# Shaping a minibinder against LolA

The target is LolA, the outer membrane lipoprotein carrier protein of Pseudomonadaceae: MISRSVRVVGLLALASLPAYAKSSDKELLKHLRTNVPECGQFEQSRWLADFDMHLNSRGTFQRQTDGLIWQTIQPVQSQVVLSENNPDLPLGYQAILPIFNGLLVGNWQSLDQYFATQLSGTVENWRAELTPRNEQVAAQLTDLVIEGAAQLERIAISFGDGDRMDIRLTETPCPTPVETQ

The starting design is a 93-residue helical minibinder: MTREEKKKEREEAYEKARKAIISQFEFIRERAKEQGKEKEFEEALKDFPDENLKKKLEVMLEELKKGEKKISLNSLNVLAEYVKLLGKELKKE

The site on LolA includes the segment from Arg46 to Leu55, loop residues Pro75 and Val76, the stretch from Pro90 to Tyr93, and Phe159, Asp163 and Met165. Every structure and binding effect described here is computed rather than measured. Substitutions are in the binder, and each mutant is compared with its parent, the best design so far.

## Mutant 1

Does Ala13→Lys/Ile71→Glu improve predicted binding, or is it a liability?

It's a major liability, leaving no reliable pose. In the parent, Ala13 rests against target Leu91 and Ile71 against target Asp50. Both nonpolar side chains become charged, and either change could be responsible.

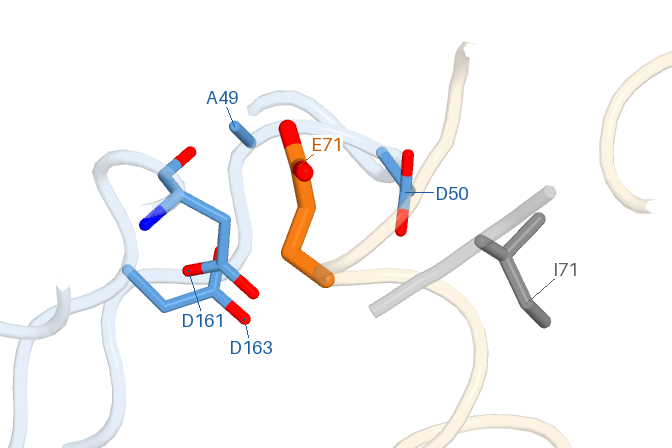
Ile71→Glu is overlaid on the parent's pose near target Asp50, Asp161 and Asp163, with the old side chain gray, the new one orange and target residues blue. Each close-up shows one of several predicted models, with close polar atoms joined by dashes; the discussion ignores those that don't recur across predictions.

## Mutant 2

Would you expect Ala13→Gln/Lys56→Glu to make a stronger or weaker binder?

Much weaker, by prediction, with no dependable placement. Ala13 again gives way to a longer, polar residue beside target Leu91. Lys56 lies against target Phe51 and hydrogen-bonds to its backbone, a donor role glutamate's side chain cannot fill.

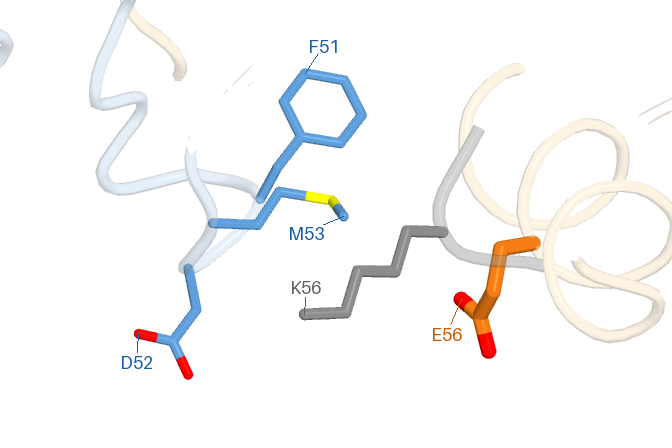
Lys56→Glu is overlaid on the parent's pose beside target Phe51, Asp52 and Met53.

## Mutant 3

Would Ser75→His/Val78→Trp bind any differently from the parent?

Yes, far more weakly in the model, which finds no convincing pose. The parent's Ser75 hydrogen-bonds to target Asp50, while its Val78 nestles among target Leu48, Phe51 and Leu55. Two bulky rings probably overcrowd this patch.

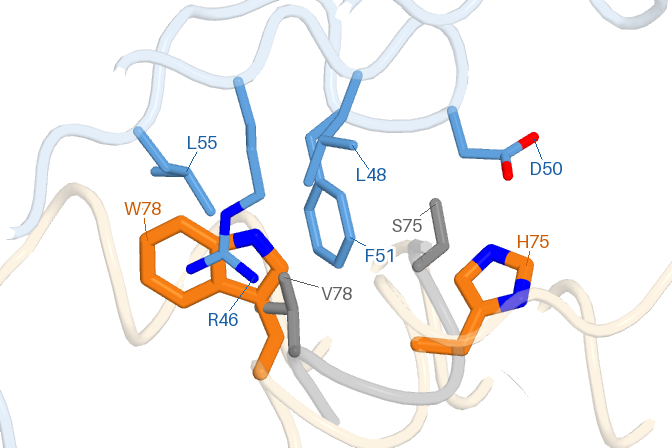
Ser75→His/Val78→Trp is overlaid on the parent's pose near target Leu48, Asp50, Phe51 and Leu55.

## Mutant 4

The Leu53→Phe/Leu57→Ile mutant and the parent bind about equally: true or false?

False; the mutant is predicted to bind better and becomes the parent. Binder Phe53 keeps leucine's contacts with target Met53 and Leu55, and Ile57 still meets target Phe51. The ring may cover this hydrophobic surface more fully, though neither substitution is tested alone. Elsewhere, binder Phe48 gains contact with target Pro75, and binder Glu81 hydrogen-bonds to target Tyr93.

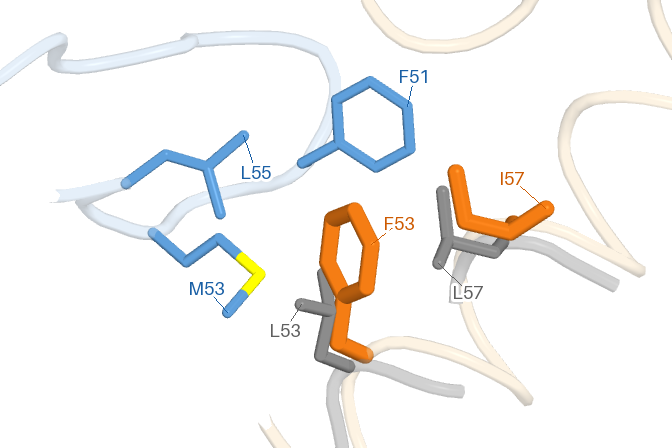
Leu53→Phe/Leu57→Ile is shown with target Phe51, Met53 and Leu55.

## Mutant 5

Does Phe48→Glu/Leu79→Ala help binding or hurt it?

It hurts predicted binding severely, and the pose becomes uncertain. The parent's loop residue Phe48 covers target Pro75 and Val76, and its Leu79 touches target Phe51. A charge and a methyl group are likely poor replacements for this hydrophobic cover.

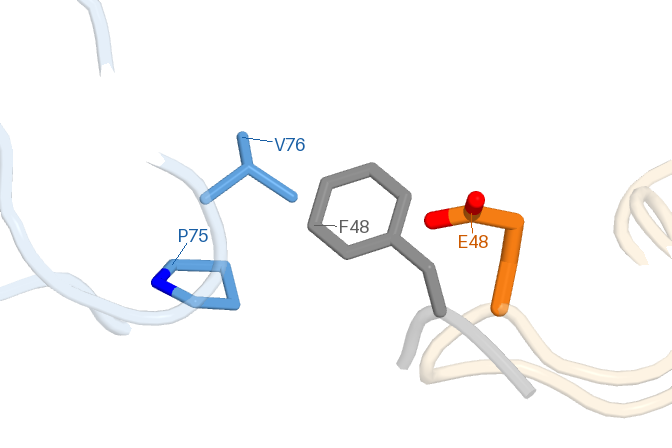
Phe48→Glu is overlaid on the parent's pose beside target Pro75 and Val76.

## Mutant 6

With Phe53→Val/Lys56→Arg, is the result a stronger or weaker binder?

It is predicted to be much weaker. Binder Val53 still touches target Met53 but loses Leu55, perhaps for lack of reach. Arg56 keeps lysine's hydrogen bond to the target's Phe51 backbone but drops the one to Asp52. The pose shifts, and binder Asn74 leaves target Phe159.

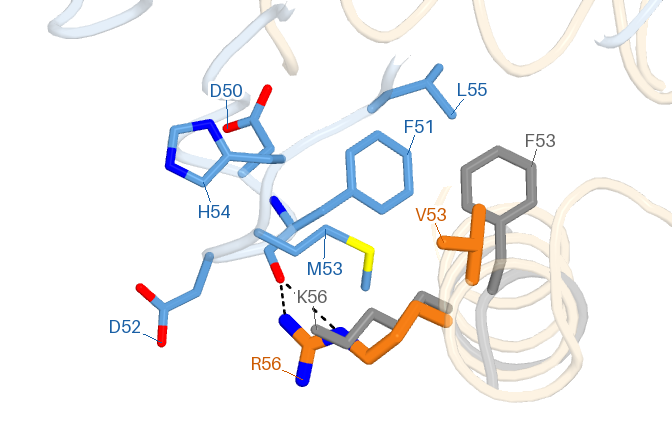
Phe53→Val/Lys56→Arg is shown with target Phe51, Asp52, Met53 and Leu55.

## Mutant 7

Would Ala17→Asn/Ile71→Val change how well the binder holds LolA?

Yes, computed binding is far weaker, with no trustworthy pose. Asparagine brings a polar amide to where Ala17 meets target Leu91, and valine shortens the side chain resting on target Asp50. Either could spoil a close fit.

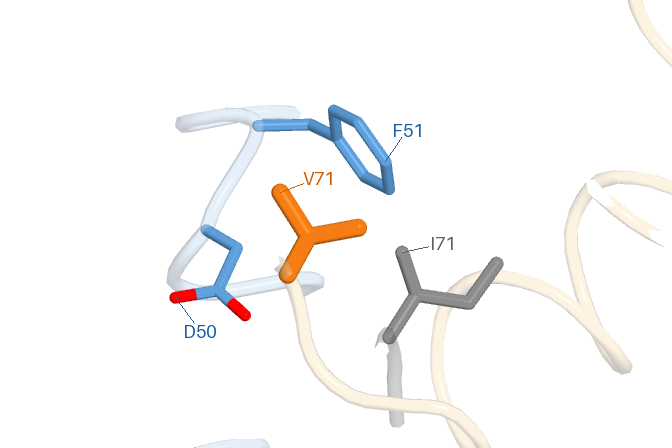
Ile71→Val is shown with target Asp50 and Phe51.

## Mutant 8

Do the Glu40→Gln/Leu85→Ala mutant and the parent bind about equally?

No, the mutant has better predicted binding and is carried forward. Binder position 40 makes no lasting target contact before or after, and Ala85 touches target Val76 just as leucine does. Binder Ser72 loses contact with target Asp161. These contacts do not explain the gain.

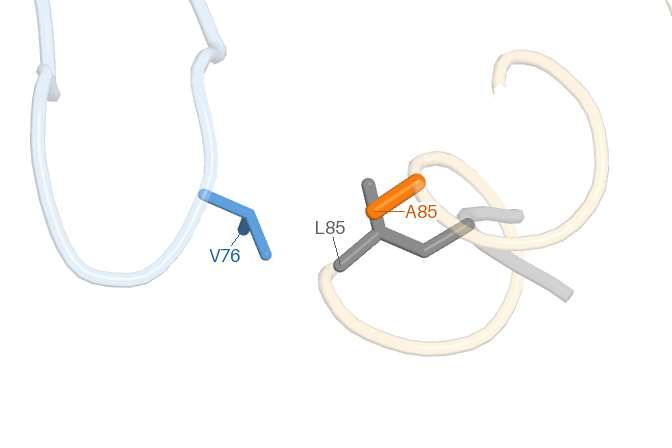
Leu85→Ala is shown with target Val76.

## Mutant 9

Is Phe53→Trp/Glu81→Lys an improvement or a liability?

It's a predicted liability. Binder Trp53 leaves target Met53 and Leu55 for Pro75 and Val76, and binder residues 56 and 57 lose target Phe51. Lys81 still hydrogen-bonds to target Tyr93, but replaces glutamate's salt bridge to target Arg46 with a like charge that probably repels it.

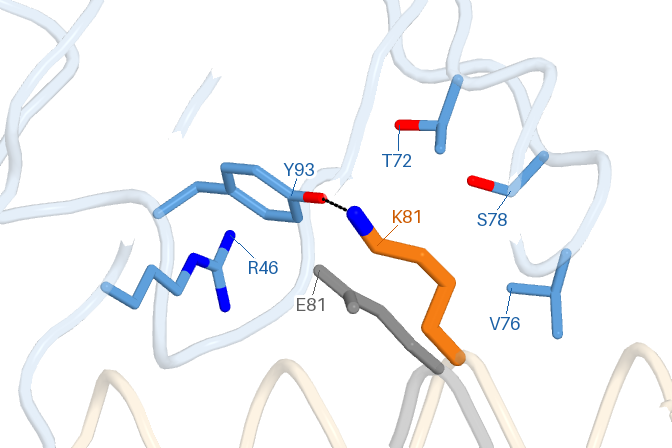
Glu81→Lys is shown with target Arg46, Ser78 and Tyr93.

## Mutant 10

Would you call Asn74→Tyr/Val78→Ala a stronger or weaker binder?

Much weaker, according to the prediction. The parent's Asn74 touches target Phe159 and hydrogen-bonds to target Asp163; tyrosine instead bonds to target Gln44 and lies against Arg46 and Leu48. Binder Ala78 only grazes target Leu55, giving up valine's contacts with Leu48 and Phe51. The pose shifts, suggesting that both original side chains may help seat the helix.

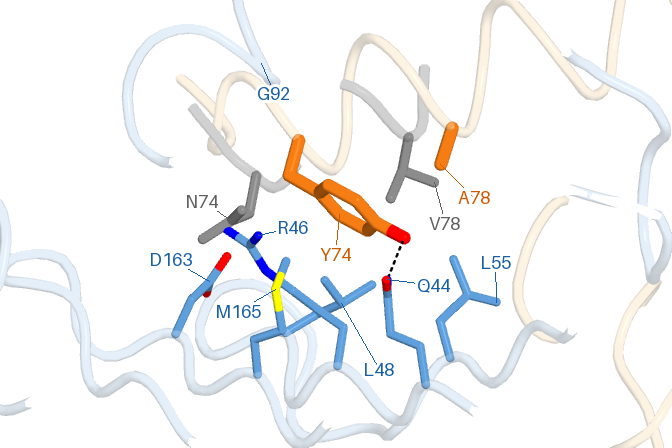
Asn74→Tyr/Val78→Ala is shown with target Gln44, Arg46, Leu48, Leu55 and Asp163.

## Mutant 11

Would Lys56→Leu/Asn74→Met bind any differently from the parent?

Yes, more weakly in the model. Binder Leu56 moves from target Phe51 to Met53 and Leu55. Met74 spreads across target Arg46, Leu48, Phe159, Asp163 and Met165, and the pose shifts. The added packing apparently cannot repay the lost hydrogen bonds to the target's Phe51 backbone and Asp163.

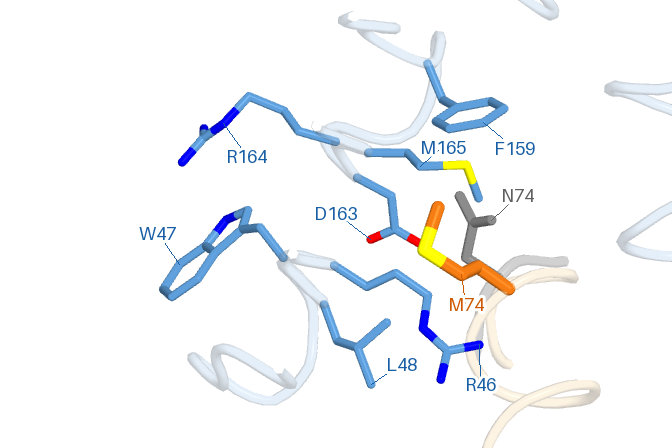
Asn74→Met is shown with target Arg46, Leu48, Phe159, Asp163 and Met165.

## Mutant 12

Suppose Glu58→Lys/Asn77→Asp is said to bind about as well as the parent. Is that true?

No, it is predicted to bind better and becomes the parent. The earlier Asn77 hydrogen-bonds to the backbone of target Gly92; Asp77 bonds to the backbone of Leu91, Gly92 and Tyr93 and touches Pro90. A carboxylate suits a row of backbone NH groups, which plausibly explains the gain. Binder position 58 has no persistent target contact either way, though an indirect contribution remains possible.

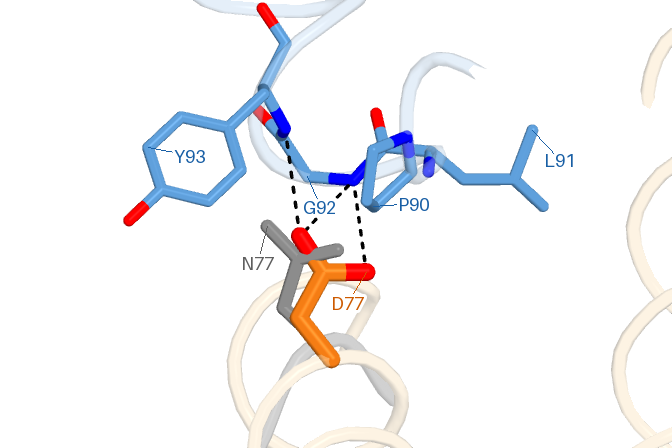
Asn77→Asp is shown with target Pro90, Leu91, Gly92 and Tyr93.

## Mutant 13

Does Val78→Trp/Glu81→Asp improve binding, or is it a liability?

It's a large predicted liability. Binder Trp78 keeps target Leu55 but trades Leu48 for Arg46. Asp81 retains its charge yet loses the salt bridge to target Arg46, perhaps because it is too short or the tryptophan intrudes. Binder Ala17 also parts from target Leu91.

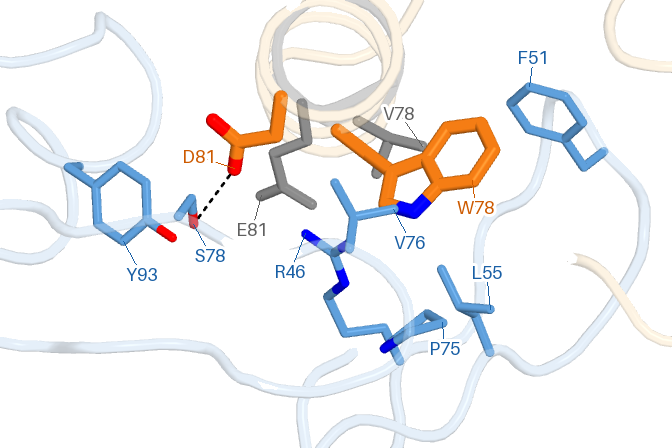
Val78→Trp/Glu81→Asp is shown with target Arg46, Leu55, Val76 and Tyr93.

## Mutant 14

Does Leu73→Arg/Ser75→Thr give a stronger or weaker binder?

Weaker, by prediction. Arg73 still touches target Leu91, and binder Thr75 preserves serine's hydrogen bond to target Asp50 and its contact with Phe51. The unchanged contacts leave the loss unexplained, although a charge beside leucine or an extra methyl in a tight space could be costly.

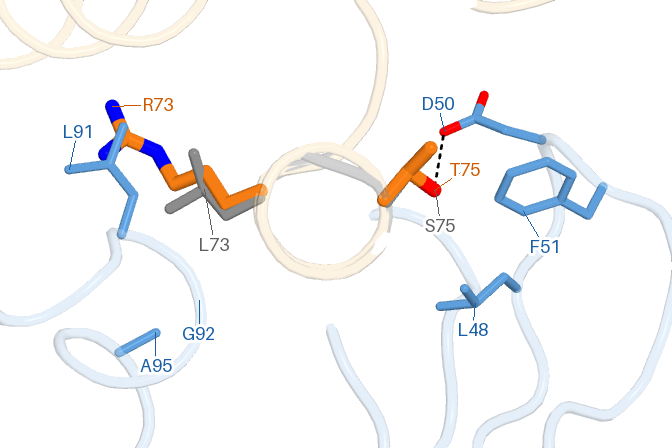
Leu73→Arg/Ser75→Thr is shown with target Asp50, Phe51 and Leu91.

## Mutant 15

Would Arg10→Lys/Ile71→Asp alter binding relative to the parent?

Yes, predicted binding falls sharply, and no credible pose emerges. The parent's Arg10 only brushes target Gln136 and Gln140, and lysine keeps its charge. Losing Ile71 from beside target Asp50 is the likelier cause: glutamate, valine and aspartate there all accompany a lost pose, though never as lone substitutions.

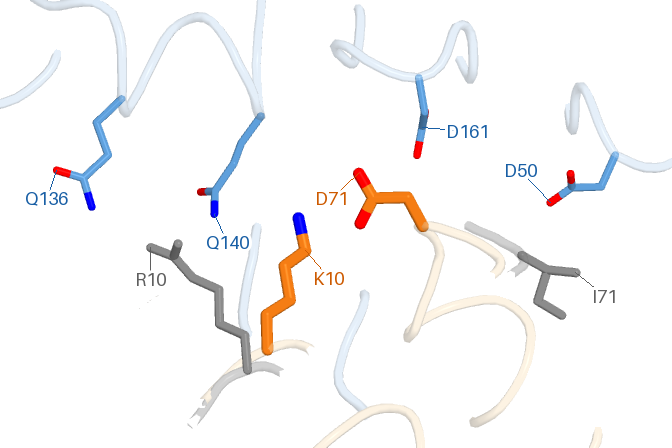
Arg10→Lys/Ile71→Asp is overlaid on the parent's pose near target Asp50, Gln136, Gln140 and Asp161.

## The resulting design

The best design is mutant 12, carrying Glu40→Gln/Leu53→Phe/Leu57→Ile/Glu58→Lys/Asn77→Asp/Leu85→Ala. Its interface is confidently modelled, and its predicted binding is far better than the starting design's.

Its sequence is: MTREEKKKEREEAYEKARKAIISQFEFIRERAKEQGKEKQFEEALKDFPDENFKKKIKVMLEELKKGEKKISLNSLDVLAEYVKALGKELKKE

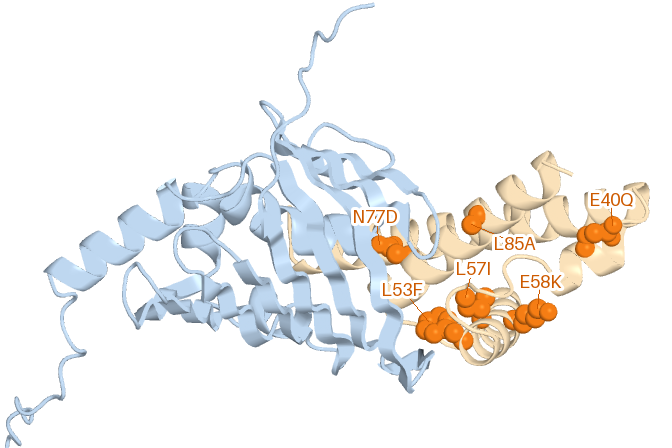
The final complex shows the target in pale blue, the binder in pale orange and side chains that differ from the start as orange spheres.

## What LolA wants from a binder

Because the substitutions come in pairs, preferences at single positions are inferences. The predictions favor hydrophobic cover of target Leu48, Phe51, Met53 and Leu55, supplied by binder Phe53, Ile57, Met60, Val78 and Leu79. Size appears to matter, since mutants with smaller or larger residues in place of Phe53 or Val78 fare worse. Binder Phe48 and Ala85 meet the target's Pro75–Val76 loop, while Ala13, Ala17 and Leu73 give target Leu91 nonpolar neighbors.

Around this packing, the predictions favor well-placed polar groups. Binder Lys56 bonds to the target's Phe51 backbone, Ser72 and Ser75 to target Asp50, and Asn74 to target Asp163. Binder Asp77 engages the target backbone from Leu91 to Tyr93, and Glu81 pairs with target Arg46.

They disfavor replacing binder Ile71, putting polar or charged side chains against target Leu91, crowding binder positions 75 and 78, placing a positive charge near target Arg46, and trading hydrogen bonds for extra hydrophobic contact.